Substitutions in a minibinder against a STAS domain protein

The target was a STAS domain-containing protein from Paracoccaceae, possibly a single domain of it. Its site was mostly helical, with a largely nonpolar surface bordered by charged side chains.

Target sequence: MPLSCWNERGTGELPSDHLFHGGRMTTLALAPRLDLMHAEHACTEIRACAGQDLVLDAGRVTHLGALGLQILLAAARSWRDAGLALTISPRSTAFDDALVLFGLPLAALQSEGVA

Starting binder, 66 residues: SSREELLEEIRANASYSLVEKFGFSLDNVVKFGKDLAEFIEENRDSPDLREKVVDFTRRYAAEKAQ

A model of the two together, with the target as the first chain:
Amino acid sequence: MPLSCWNERGTGELPSDHLFHGGRMTTLALAPRLDLMHAEHACTEIRACAGQDLVLDAGRVTHLGALGLQILLAAARSWRDAGLALTISPRSTAFDDALVLFGLPLAALQSEGVA
Amino acid sequence: SSREELLEEIRANASYSLVEKFGFSLDNVVKFGKDLAEFIEENRDSPDLREKVVDFTRRYAAEKAQ
């Protein structure tokens, strides 16, 4: 509800501390290509979600390269250090095939958070 | 090609090591990826590229550690 979420002065969007209306959990869709050009943008978007549980939607990912992998590993570490959950769901076949190629379990790219 | 697949594997292993063994943050990881890409390009024909990348990653983490 981005345009319907007003402060009391009637502006169209809430302050920058919200990416999505909904509070405790945010979902961020990853770009289809996570190469050098797109992975850096994805990093910026992930950083903007800091401080909340995060779901990364990897359903559209057609290519996960080493730089994209690097960013996801670092994100999972950051969320783990903060005690917040980071989940990658859903995932494309290309995403899962890349994990097989790199020899990494999905858990390396996720954080369970602290209950 | 199989050569490019090998180079991607080397990058992925270095990225895993930097983050998981050396604890690099999201703040600096993109810079590492760019610097590593330049290093690999400069050394792509080296017969000991994997060893050079391991050494590069260790030295990078040591220079950037807080």

The binder met the site with helix 1, helix 2 and the loop between them. All structures and binding outcomes here were predicted, not measured. Each variant was built on, and compared with, the best design so far, called the reference. Substitutions always refer to the binder.

E20->T, in helix 1, was about as likely to bind as the starting design, by the model. The glutamate had only grazed target L73 and R77, and threonine grazed R77, so there was apparently little to lose. The reference stayed.

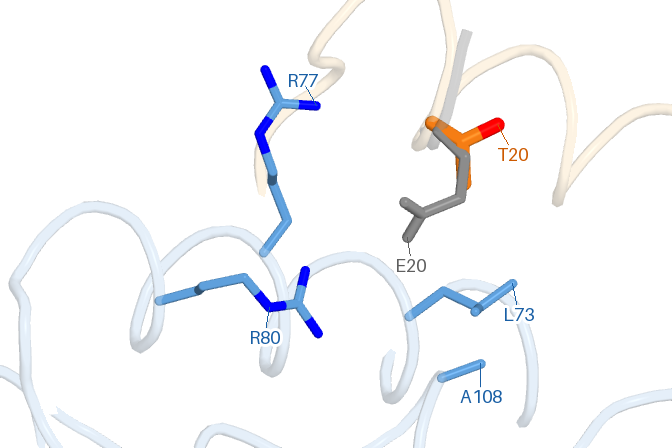
E20->T near target L73, R77 and R80, with the old side chain gray, the new one orange and target residues blue. The close-ups each come from a single predicted structure, whose polar contacts are dashed; some don't hold up in repeat predictions, and the text doesn't count them.

Y16->I/L26->I also left the predicted chance of binding about level and was not kept. In helix 1, I16 lay against target L73 and L104 as tyrosine had. In the loop, I26 retained target C43, R47, A74 and A75 while trading I71 for I46. Both positions remained hydrophobic, which may explain the tolerance.

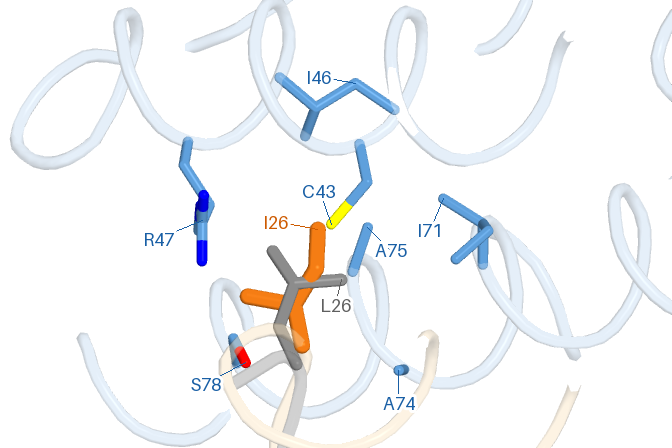
L26->I among target C43, I46, R47, I71, A74 and A75.

S25->L, in the loop, made binding less likely in the model and was dropped. Serine had scarcely reached target A74, and the variant could not be placed with confidence. The contacts do not explain the loss.

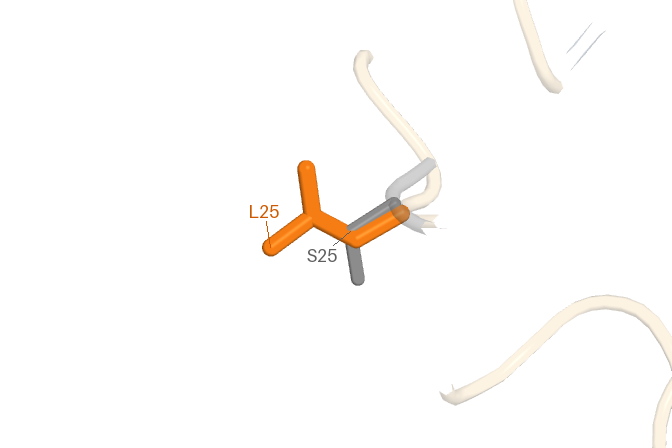
S25->L, with no target residue close enough to be drawn.

The model rated S15->G, in helix 1, more likely to bind, and it became the reference. Serine had packed and hydrogen-bonded against target Q70, which glycine hardly touched. However, binder R11 gained a backbone hydrogen bond to Q70, and binder E20 one to target R77. Removing the side chain may have let the helix settle better.

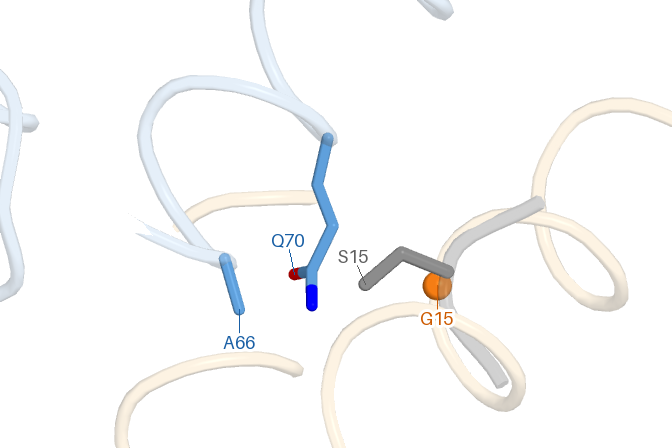
S15->G beside target A66 and Q70.

E8->Y, in helix 1, made no real difference to predicted binding. A hydrogen bond to the backbone of target A66 gave way to packing on target L101, which binder E5 also reached, while binder K34 met target L36. The gains and loss may have cancelled, and E8 stayed.

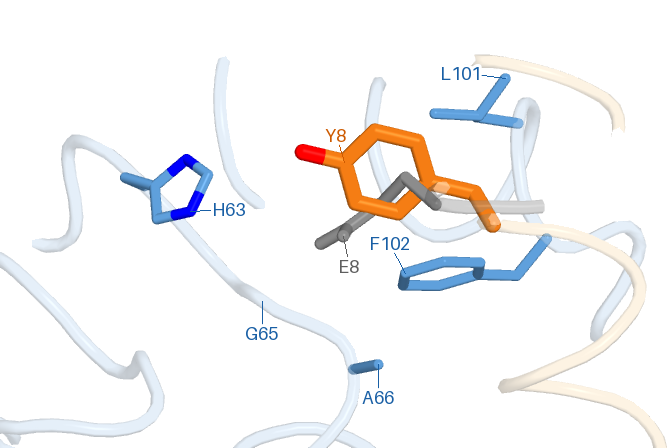
E8->Y near target A66, L101 and F102.

With E8->R/L26->Q, the model found binding far less likely, so the reference stood. No reliable pose emerged to show what replaced the bond from E8 to target A66 or the packing of L26. Polar glutamine plausibly suited the leucine's mostly nonpolar pocket poorly, but neither substitution was tested alone.

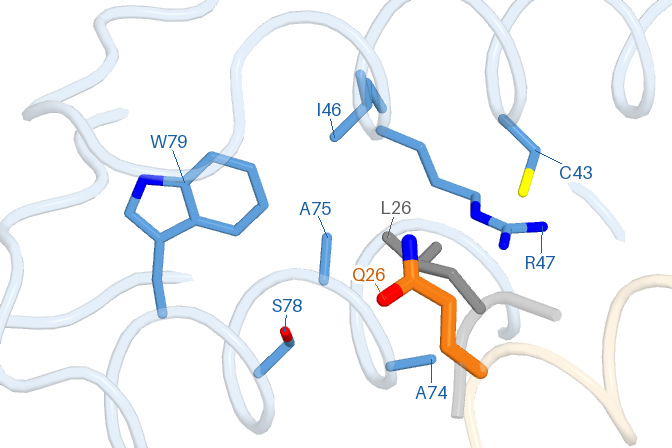
L26->Q with target C43, I46, R47, A74 and A75.

V19->I, in helix 1, was predicted to be about as likely to bind and was not adopted. Isoleucine kept the packing on target L73 and A74 and the backbone hydrogen bond to R77, but packed on Q70 instead of R77. Its extra carbon brought no evident benefit.

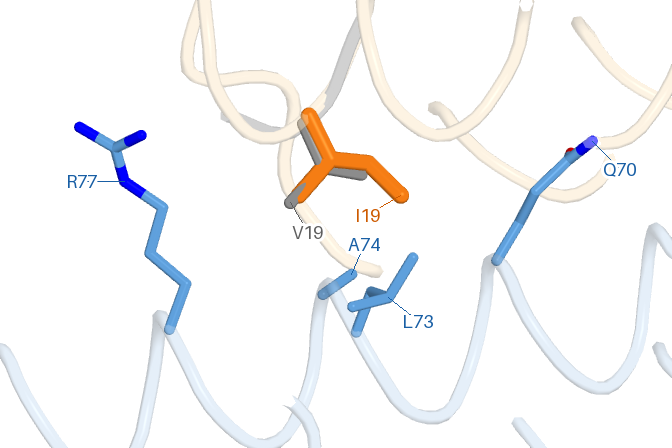
V19->I facing target Q70, L73, A74 and R77.

R11->S, in helix 1, raised the modelled likelihood of binding and was carried forward. Serine gave up the arginine's packing on target A66 but preserved the backbone hydrogen bond to Q70, and binder A37 now touched target L36. The long, charged side chain seemed dispensable, and shedding it may have eased the fit.

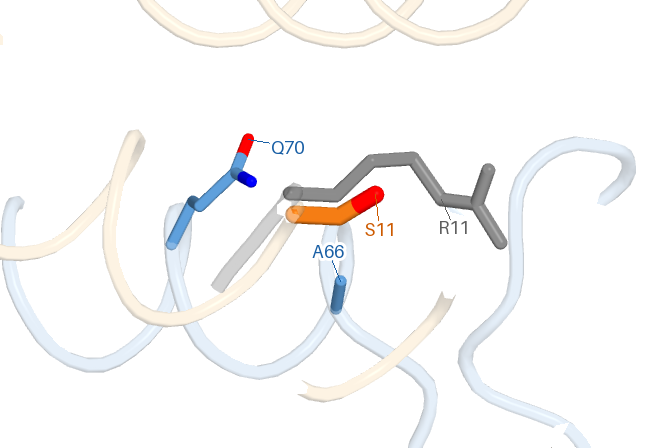
R11->S next to target A66 and Q70.

E8->A was more likely to bind, by the model, and joined the reference. Alanine exchanged the bond to target A66 for packing on L101 and F102. Binder E5 reached L101 and binder E20 formed a salt bridge with target R77, although binder Y16 left target L104 and binder F32 left target Q70. Since tyrosine had reached L101 without benefit, small size probably mattered along with nonpolar character.

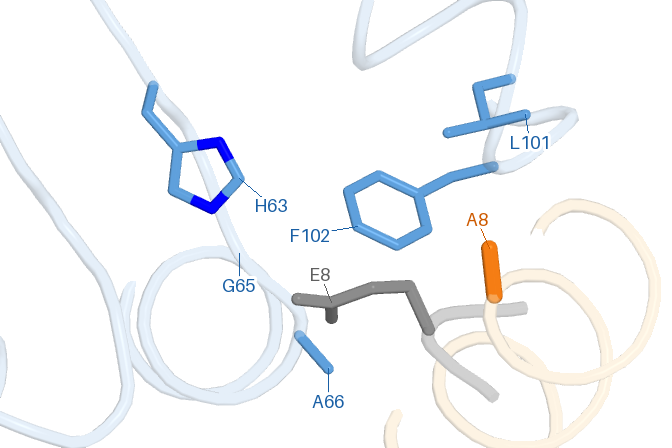
E8->A near target A66, L101 and F102.

V19->I, tried on this newer reference, was less likely to bind in the model, and valine stayed. Both side chains packed on target L73, A74 and R77, with the same backbone hydrogen bond, so the contacts offer no explanation. A substitution that is neutral in one background can be costly in another.

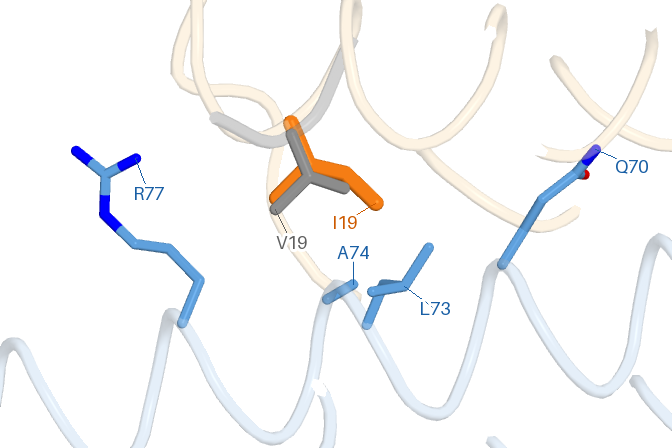
V19->I alongside target L73, A74 and R77.

For V30->A, in helix 2, the predicted likelihood of binding fell sharply. Alanine still touched target E40 and C43 but no longer reached I71, probably leaving a gap that the branched side chain had filled. V30 was retained.

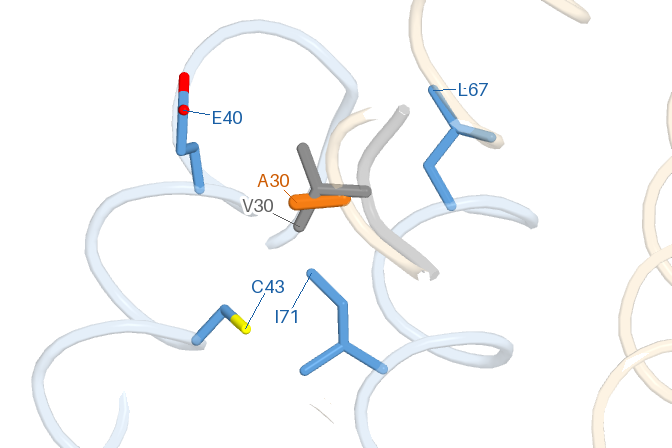
V30->A with target E40, C43 and I71.

E20->Q was far less likely to bind, according to the model, and was set aside. By now the glutamate formed salt bridges with target R77 and R80, plus its backbone bond to R77, whereas neutral glutamine only brushed R77. Binder A8 also lost target L101, while Y16 regained target L104. The charge seemed to matter once it was paired, which would explain why threonine had been harmless earlier.

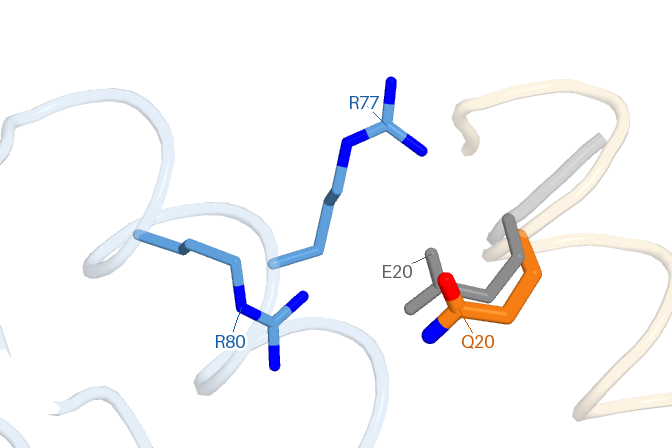
E20->Q opposite target R77 and R80.

E9->K/K34->R made binding more likely in the prediction, and both entered the reference. In helix 1, E9 had lacked a steady contact, while lysine hydrogen-bonded to the backbone of target L101, as a donor can with a carbonyl. In helix 2, arginine preserved the salt bridge to target E40 but lost the packing on L36. The credit cannot be assigned to either alone.

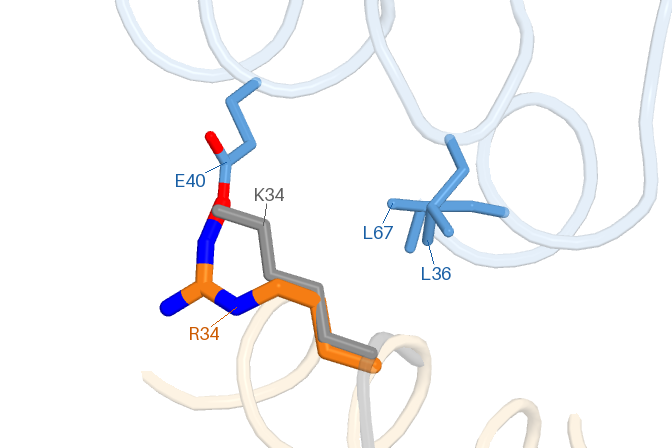
K34->R near target L36, E40 and L67.

The model judged V29->T, in helix 2, far less likely to bind, and it was discarded. Valine had packed on target Q70, I71 and A74, and threonine lost I71. The two are similar in shape, so the likely cost was placing a hydroxyl against a nonpolar surface.

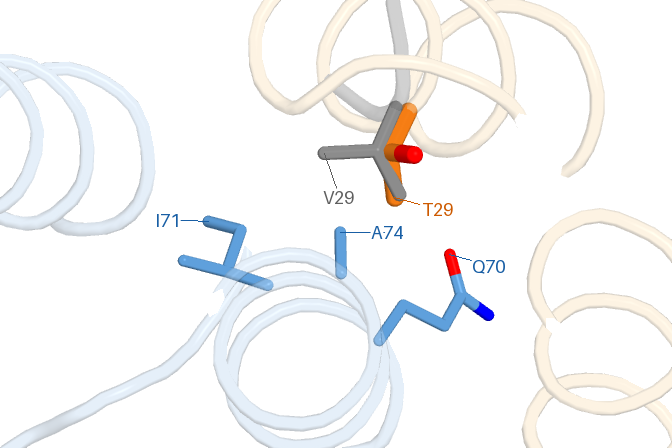
V29->T against target Q70, I71 and A74.

A12->L, in helix 1, greatly lowered the modelled chance of binding and was not kept. Leucine added target L69 and L104 to the alanine's contact with F102. Binder K9 gained packing on target L101 and F102, and binder R34 on target L36, but binder V19 lost target L73. Despite the added contacts, the bulk may have pushed the helix out of position.

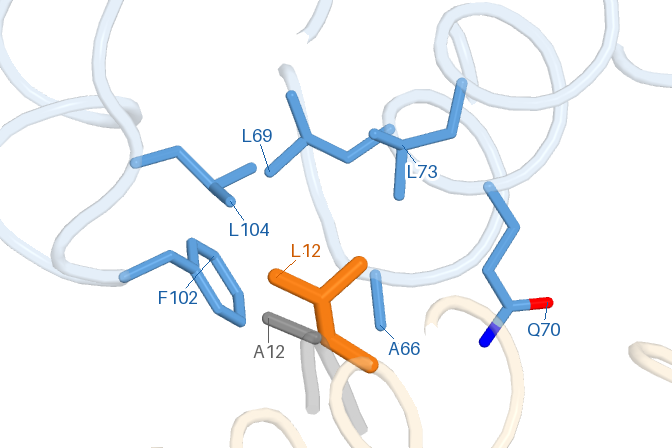
A12->L among target L69, L73, F102 and L104.

V19->I/V29->T was much less likely to bind, by the model, leaving the reference unchanged. I19 added target Q70 to the valine's contacts, binder K9 packed on target L101, and binder D27 on target R47. T29 kept all the valine's partners this time, including I71, which suggests that polarity mattered more than that contact. Each substitution had already been unfavorable alone.

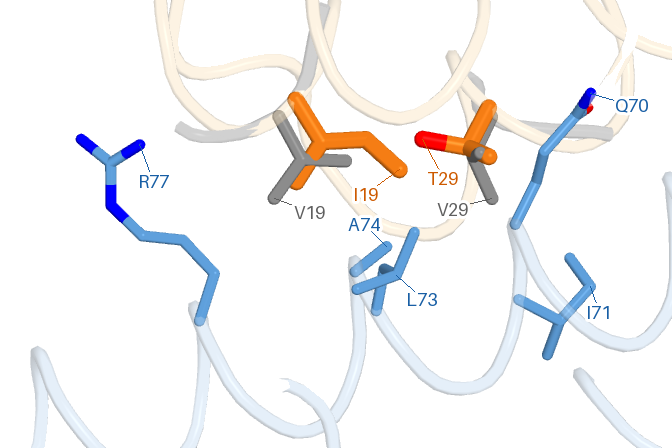
V19->I/V29->T with target Q70, I71, L73, A74 and R77.

With R34->S, binding became far less likely in the model, so arginine stayed. Short, uncharged serine lost the salt bridge to target E40 and only skimmed L36 and L67. Lysine and arginine had both made that bridge, pointing to a need for reach and positive charge.

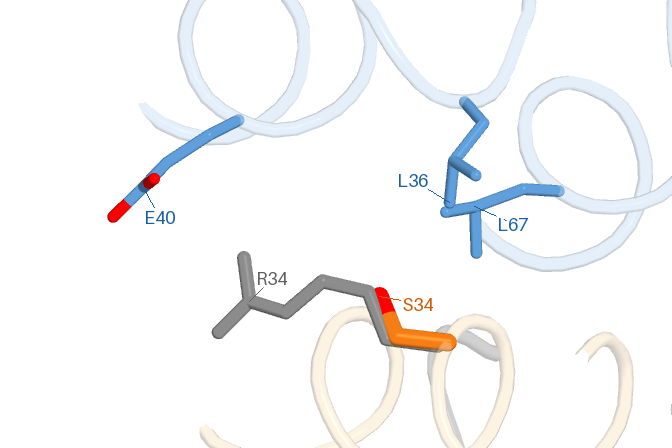
R34->S near target L36, E40 and L67.

The best design overall carried E8->A/E9->K/R11->S/S15->G/K34->R. It was predicted to be far more likely to bind than the start, with a confidently modelled interface.

Final binder: SSREELLAKISANAGYSLVEKFGFSLDNVVKFGRDLAEFIEENRDSPDLREKVVDFTRRYAAEKAQ

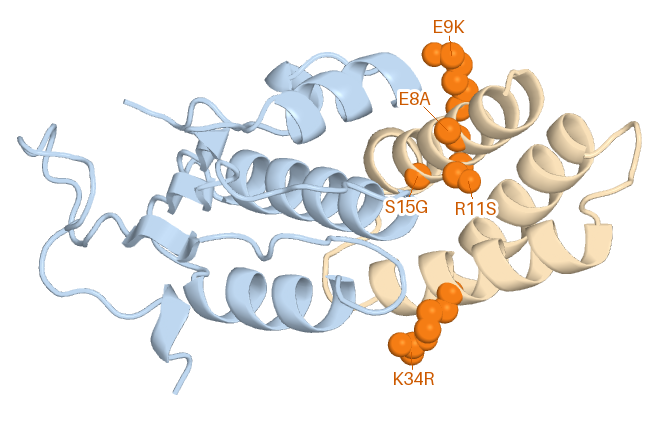
The final complex, with the target pale blue, the binder pale orange and side chains that differ from the start as orange spheres.

For this target, the predictions favored small residues along binder helix 1: alanine at 8 and 12 against the target's L101 and F102 patch, and serine at 11 and glycine at 15 beside target Q70. They favored a hydrophobic center of binder Y16, V19, L26, V29 and V30 over target C43, I71, L73, A74 and A75, with paired isoleucines tolerated at 16 and 26.

At the rim, they favored complementary charge, with binder E20 near target R77 and R80 and a long basic residue at binder 34 facing target E40. Binder D27 paired with target R47 but was never varied, and binder K9, bonded to the target backbone, was only tested in a pair. In the binder, the predictions argued against extra bulk at 12, 19 or 25, a polar residue at 29, a shorter one at 30, and removing the paired charges at 20 or 34.